# Swapping residues in a nanobody against an Rrf2 family regulator

The target is a BadM/Rrf2 family transcriptional regulator from Alphaproteobacteria.

Target sequence: MKRNSRLSLALHTLGHMAGAPDKLRTSADIADHAGTNPVVVRRVLGRLREAGLLISEKGHAGGWRLARAPQSITLADVYLALDESLVASVESDDVPSCSVEHALHRRVSSVMKDIEQSLIERLGETTISEVRGLPS

Starting nanobody, numbered sequentially along the chain: QVQLQESGGGLVQPGGSLRLSCAASGSISSILMPGWYRQTPGNQRELVATIFSRGRTNYADSLKGRFTISRENAENTVYLQMNSLKPEDTAIYYCKYYIWSGSTGHRGYWGQGTQVTVSS

Predicted structure:
């Protein structure tokens, strides 16, 4: 698992939580399992909490657990909870100056919009419960 | 700037029906996965229903069959039809939209909530 991928960390963590939904897990334990550090874990899981996918409980070590049943959490929920898009704009702030460049930019932007919508649809077909239940 | 406004809440007797609506206004480009959530005091918000752009829906298991989510894309509006209401359905109901922009990716927006109270 790549250490800097927020989506990979989120999906990995939620997949493990689906197996024991009521168990609290500390940021340190999650970080050790995922091969990262607790600061990264808290940042990513904080986004999931804000989206209503996780609960954090206060205490000496703190802990995380699922806020919803695993069968009600789709991969789309996880993807959208992170403010990171896999279909990021390929354009910087460059705005085309001629009519041909404007037409091409408009076409590429339309394609990127369609791809993002299709990605959300496909991710919404699978729950974290279904991913965990698949044969290895 | 996106603003979400819920409406249709109120007091209803057990067995009754309500229809919630959530209208989005402002700079709306593409609504990805709008949905309804609810919250009782002391608890986290829980999923009620979500709907995708092609009309596929996802419901909380306990609410399947009683609630129906639908969307009207031309008006940037999402509806929740709630039938056979029970006292345990009493909660604040929130809508949430995810809106996509090519320059910034996707971003989630919550409404302010509308109270639904089911009591005799």
């Amino acid at each position: 698992m790549k250490r800097n991928s927020r989506l990979s960390l989120a999906l990995h963590t939620l997949g493990h939580m689906a197996g024991a939904p009521d168990k609290l897990r500390t940021s340190a334990d999650i970080a050790d399992h995922a091969g990262t550090n607790p600061v990264v874990v808290r940042r990513v899981l904080g986004r999931l909490r804000e989206a209503g996918l996780l609960i954090s409980e206060k205490g000496h070590a703190g802990g995380w657990r699922l806020a919803r049943a695993p069968q009600s959490i789709t991969l789309a929920d996880v993807y959208l909870a992170l403010d990171e898009s896999l279909v990021a704009s390929v354009e910087s702030d460059d705005v085309p100056s001629c009519s041909v460049e404007h037409a091409l930019h408009r076409r590429v932007s339309s394609v990127m919009k369609d791809i993002e919508q299709s990605l959300i649809e496909r991710l919404g077909e699978t729950t974290i419960s279904e991913v965990r239940g698949l044969p290895s | 700037q996106v603003q979400l406004q819920e409406s249709g809440g109120g007091l209803v007797q057990p067995g009754g029906s309500l229809r919630l609506s959530c209208a989005a206004s402002g700079s709306i480009s593409s609504i990805l996965m709008p949905g309804w959530y609810r919250q009782t005091p002391g608890n986290q918000r829980e999923l009620v229903a979500t709907i995708f752009s092609r009309g596929r829906t996802n419901y909380a298991d306990s609410l399947k069959g009683r609630f129906t989510i639908s969307r009207e894309n031309a008006e940037n509006t999402v509806y929740l039809q709630m039938n056979s209401l029970k006292p345990e359905d009493t909660a604040i109901y929130y809508c949430k939209y995810y809106i996509w922009s090519g320059s910034t990716g996707h971003r989630g927006y919550w409404g302010q909530g509308t109270q639904v109270t089911v009591s005799s």

Every structure and every effect on binding here comes from computer prediction, not from measurement.

Step 1. Problem: What does H106M, in the binder's CDR3 loop, do? Solution: The modelled interaction gets weaker. His106 hydrogen-bonds to the target's Glu116 and to the backbone of its Tyr79, Leu80 and Leu82. Methionine rests against the target's Leu80, Glu116 and Ile120 but makes none of those bonds, which probably explains the loss. The starting design remains the parent sequence, the best so far and the basis for the next swap.

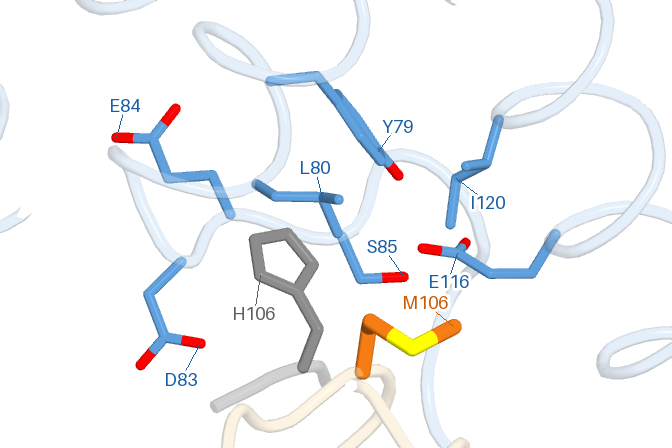
H106M, with the old side chain gray, the new one orange and target residues, including Tyr79, Leu80 and Glu116, blue. These views use one predicted model apiece and draw its polar contacts as dashes; the discussion ignores those that don't recur across predictions.

Step 2. Problem: How do R56F and N58Y in CDR2 fare with G102R in CDR3? Solution: They rank far worse and are dropped. In the parent sequence, Arg56 bonds to the backbone of the target's Gly124, Asn58 grazes its Ser72 and Thr74, and Gly102 pairs backbone to backbone with its Ser89. The variant cannot be placed reliably, so no single swap can be blamed.

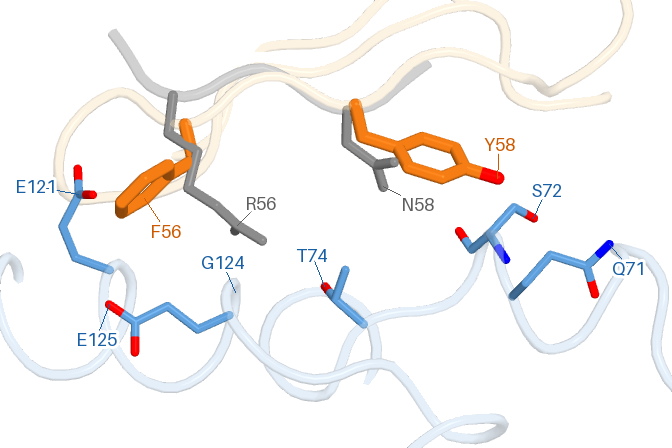
N58Y and R56F laid onto the earlier design's pose, near the target's Ser72, Thr74, Gly124 and Glu125.

Step 3. Problem: What about S30I, R54N and H106R, one in each binding loop? Solution: The ranking hardly moves, and the parent sequence stays. Ile30 loses serine's hydrogen bond to the target's Gln117, while Asn54 preserves the contacts with its Glu121. Arg106 forms a salt bridge with the target's Glu116 and bonds to the backbone of its Glu84. Arginine may therefore cover histidine's polar role, although gains and losses could be cancelling.

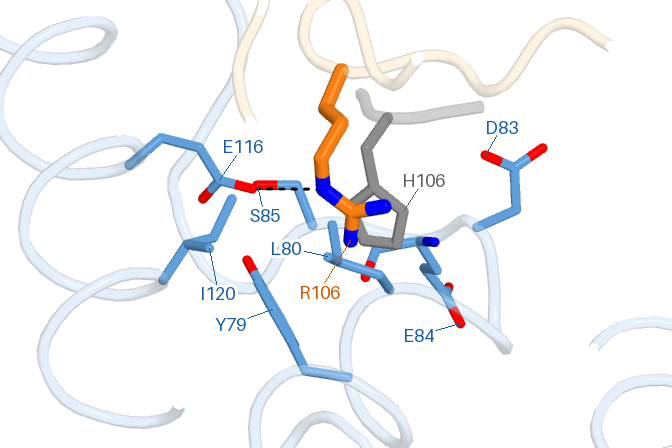
H106R among the target's Tyr79, Leu80, Glu84 and Glu116.

Step 4. Problem: What happens with S30R and L32I in CDR1, plus N58D in CDR2? Solution: This set is expected to hurt badly and is discarded. The binder's Ser30 and Leu32 normally lie along the target helix spanning Lys113 to Ile120. Arginine might be repelled by the target's Lys113, but with combined swaps and no trustworthy pose, that is only a guess.

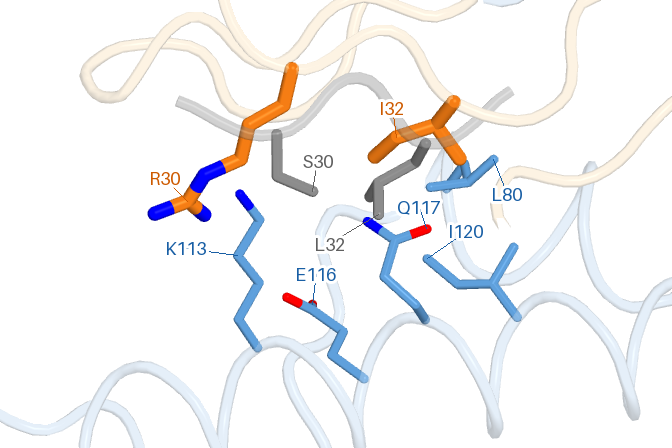
L32I and S30R with the target's Lys113, Glu116, Gln117 and Ile120.

Step 5. Problem: How does S53R in CDR2 compare? Solution: It ranks better and becomes the parent sequence. Serine's side-chain hydrogen bond to the target's Glu121 goes, but the bond from the binder's backbone survives, and the longer arginine reaches the target's Gln117. The binder's Leu32 also gains contact with the target's Leu80. The added packing may be what helps, and positive charge may suit this acidic helix, though no salt bridge appears.

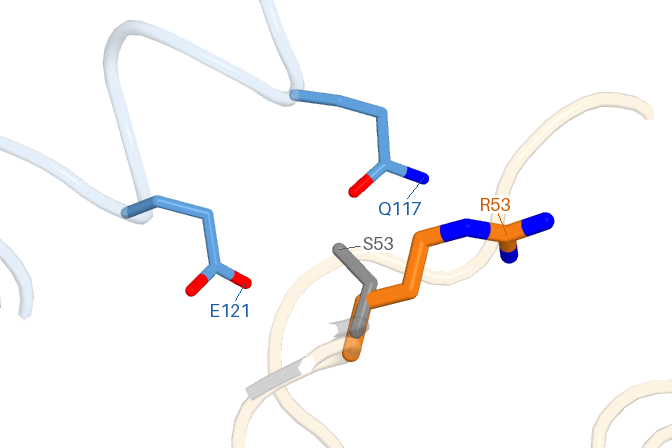
S53R beside the target's Gln117 and Glu121.

Step 6. Problem: What comes of combining R54Y in CDR2 with W100Y and H106K in CDR3? Solution: The modelled interaction gets much weaker, so none is kept. Trp100 normally covers the target's Met112, Lys113 and Glu116, His106 bonds to that same glutamate, and Arg54 meets the target's Glu121. Disturbing these together may remove too much support, but the variant's position is too uncertain to say.

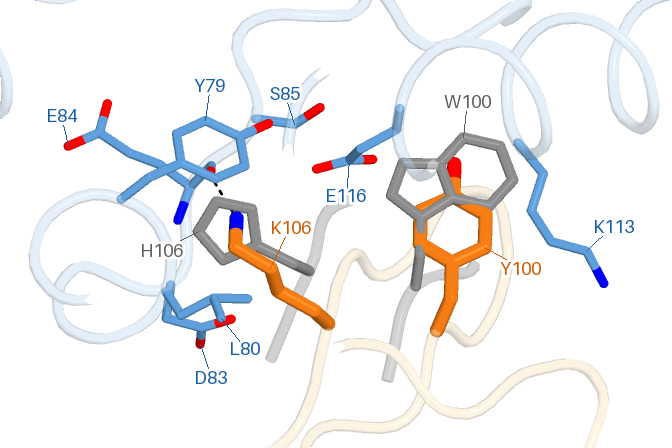
H106K and W100Y with the target's Tyr79, Leu80, Lys113 and Glu116.

Step 7. Problem: Where does H106P rank? Solution: Worse than the parent sequence, which stays. Proline touches the target's Leu80 and Glu116 but cannot donate hydrogen bonds, so histidine's bonds to Glu116 and the Tyr79 backbone vanish. The binder's Leu32 and Trp100 also lose some packing, suggesting that the disruption spreads beyond the swapped residue.

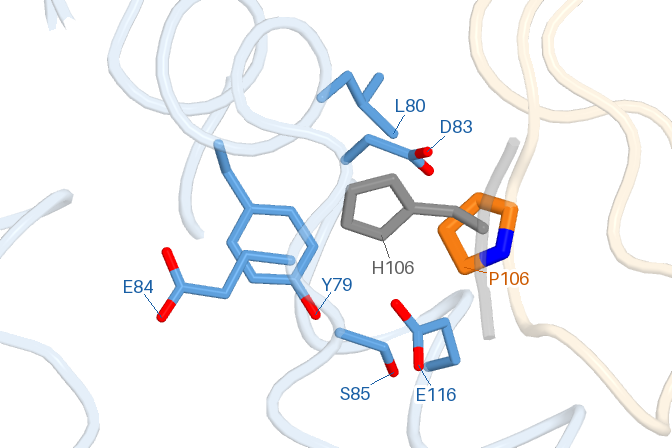
H106P near the target's Tyr79, Leu80 and Glu116.

Step 8. Problem: What is the effect of M33L in CDR1? Solution: It is expected to help and joins the parent sequence. Met33 lies against the target's Asp77 and Leu80, whereas Leu33 meets only Leu80. A shorter, less flexible hydrophobic side chain may fit that leucine without crowding the charged aspartate, though no new contact accounts for the gain.

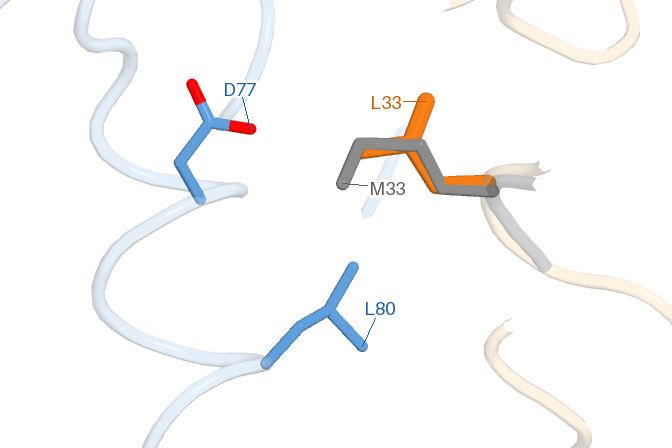
M33L beside the target's Asp77 and Leu80.

Step 9. Problem: How does R54K in CDR2 fare? Solution: It ranks about level and is not adopted. Lysine, like arginine, leans on the target's Glu121 and bonds to it through the binder's backbone. That bond needs no particular side chain, which probably explains the tolerance.

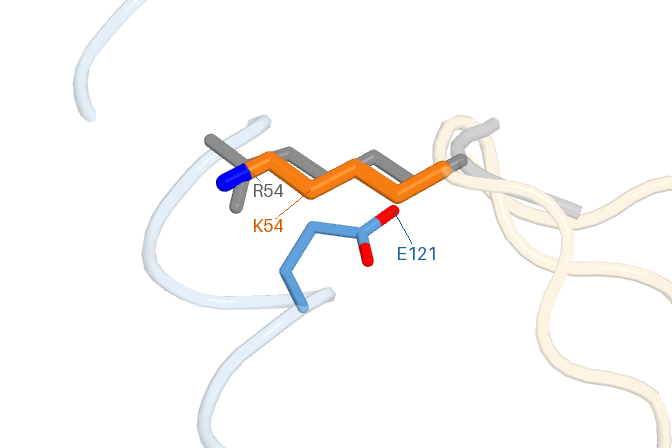
R54K next to the target's Glu121.

Step 10. Problem: What does S103T do in CDR3? Solution: Predicted binding is essentially unchanged, so serine stays. Ser103 only brushes the target's Ser89 and Glu91, while Thr103 makes a backbone hydrogen bond to Ser89 and touches Ser92. These target residues lie in a loop, where extra contact may count for little.

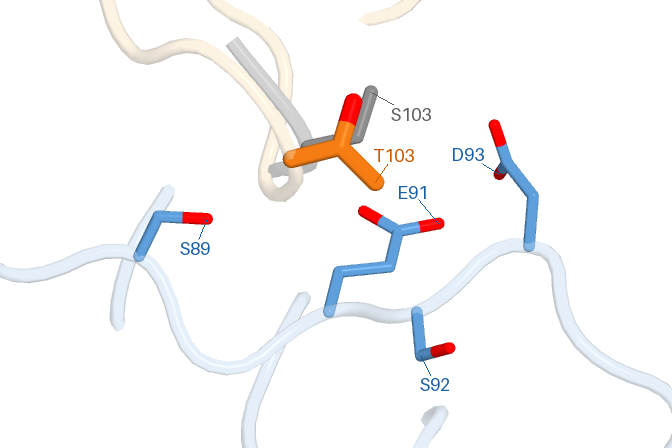
S103T with the target's Ser89, Glu91 and Ser92.

Step 11. Problem: What follows from S29N, Y59R and H106P, spread across the binding loops? Solution: The design ranks far worse and is set aside. Asn29, like serine, scarcely reaches the target's Lys113, and Arg59 loses tyrosine's backbone bond to its Ser72. Pro106 again gives up histidine's hydrogen bonds. Step 7 makes proline a likely contributor, but the other swaps may add to the damage.

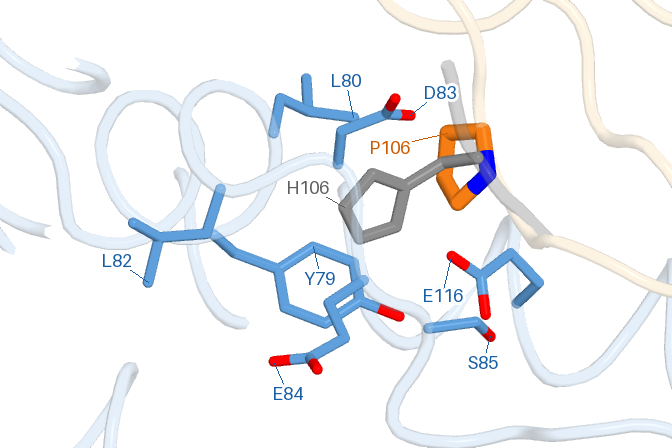
H106P among the target's Tyr79, Leu80, Leu82, Ser85 and Glu116.

Step 12. Problem: How does G102V in CDR3 turn out? Solution: The modelled interaction holds steady, and glycine is retained. A backbone-to-backbone bond with the target's Val90 gives way to contact between the new valine and the target's Ser109. The loss and the gain may roughly offset each other.

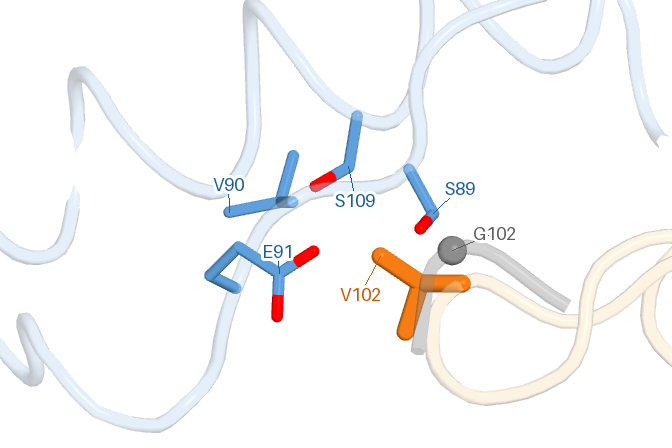
G102V with the target's Ser89, Val90 and Ser109.

Step 13. Problem: What about S103H? Solution: It ranks about the same, leaving the parent sequence in place. Despite its size, histidine only skims the target loop from Ser89 to Asp93, so this position seems to contribute little. The binder's Asp61 loses a hydrogen bond to the target's Gln71 with no evident cost.

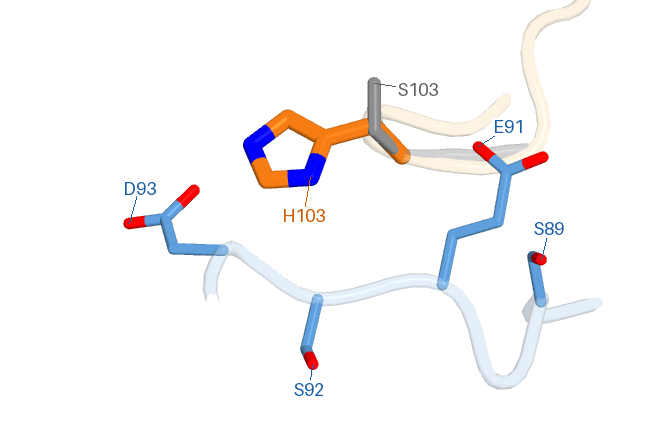
S103H near the target's Ser89, Glu91, Ser92 and Asp93.

Step 14. Problem: What happens with S29F in CDR1? Solution: It is expected to hurt severely and is rejected. Ser29 has only glancing contact with the target's Lys113, yet the variant has no dependable binding pose. The contacts do not explain this. Perhaps the bulky ring distorts CDR1.

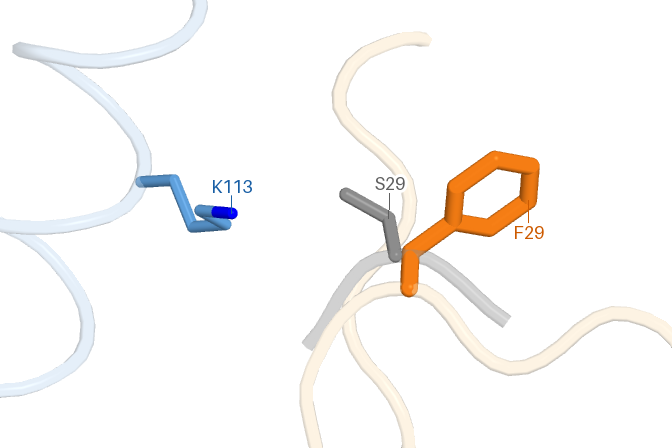
S29F with the target's Lys113.

Step 15. Problem: How does S30A in CDR1 do alongside F52Y and R54K in CDR2? Solution: The modelled interaction gets stronger, and all three enter the parent sequence. Ala30 trades a hydrogen bond with the target's Gln117 for packing against it. Tyr52 keeps phenylalanine's contacts with the target's Ala76, Ile120, Glu121 and Gly124 and adds a hydrogen bond to its Thr74, plausibly through the new hydroxyl. Lys54 keeps arginine's contacts and was neutral alone, so the gain probably involves one or both of the other swaps.

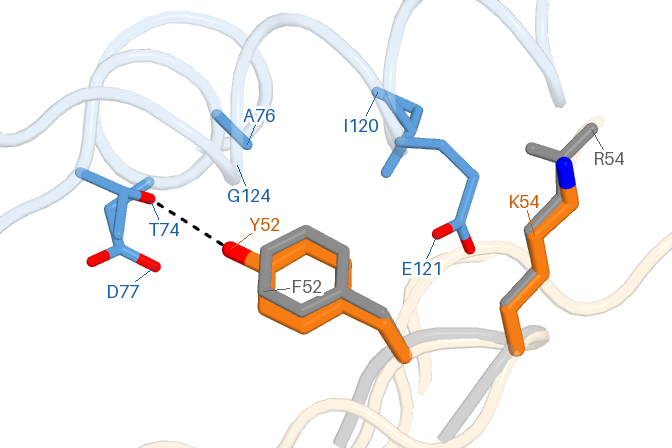
F52Y and R54K with the target's Thr74, Ala76, Ile120 and Glu121.

Step 16. Problem: Where does K54H land? Solution: Roughly level with the parent sequence, so lysine stays. Histidine still touches the target's Glu121 but loses the backbone bond to it, while the binder's Asp61 gains a bond to the target's Ser72. Either these changes balance or the lost bond matters little.

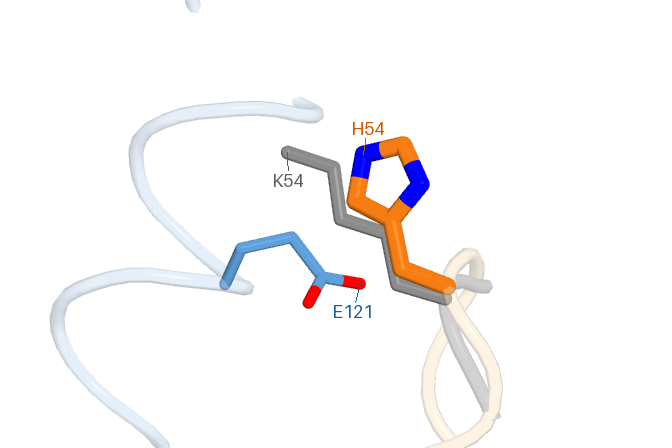
K54H beside the target's Glu121.

Step 17. Problem: What is the result of H106Y? Solution: It ranks far worse and is not kept. His106 bonds to the target's Ser85, Glu116 and the backbone of Tyr79 and Leu80. Tyrosine instead lies along the target's Glu116, Gln117 and Ile120, with a backbone bond to Glu116, and the binder's Leu32, Leu33 and Tyr52 each lose packing. The larger ring apparently cannot fit histidine's polar niche.

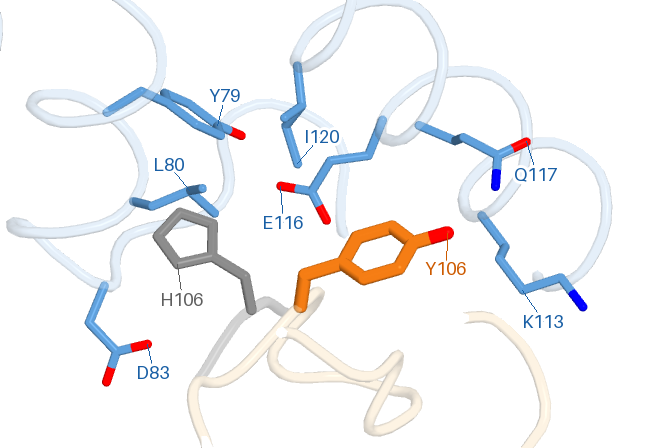
H106Y with the target's Tyr79, Leu80, Glu116, Gln117 and Ile120.

The best design overall comes from step 15 and carries S30A, M33L, F52Y, S53R and R54K. It ranks far better than the start, and its interface is predicted with moderate confidence.

Final sequence: QVQLQESGGGLVQPGGSLRLSCAASGSISAILLPGWYRQTPGNQRELVATIYRKGRTNYADSLKGRFTISRENAENTVYLQMNSLKPEDTAIYYCKYYIWSGSTGHRGYWGQGTQVTVSS

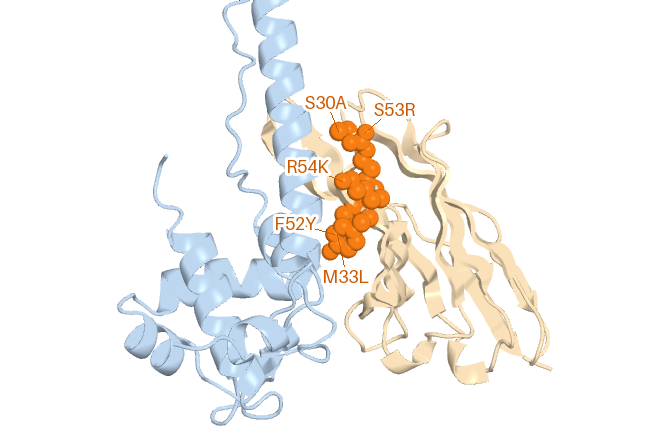
The final complex, with the target pale blue, the binder pale orange and side chains that differ from the start as orange spheres.

The predictions favor a binder that combines hydrophobic packing with well-placed hydrogen bonds. The binder's Leu33 and Tyr98 cover the target's Leu80, while its Ala30, Leu32 and Trp100 line the target helix from Met112 to Ile120. In CDR2, the favored pairing is an aromatic Tyr52 that also bonds to the target's Thr74, and a long Arg53 that reaches its Gln117. Binder position 106 appears to need a hydrogen-bond donor that fits between the target's Glu116 and the backbone around its Leu80. Histidine does this, and arginine may, though it was only tried in combination.

Binder positions 54 and 103 tolerate several polar side chains, and 102 accepts valine, all without predicted gain. The predictions argue against methionine, proline or tyrosine at 106 and phenylalanine at 29. The combinations that ranked far worse are also best avoided, although most of their swaps were never tried alone.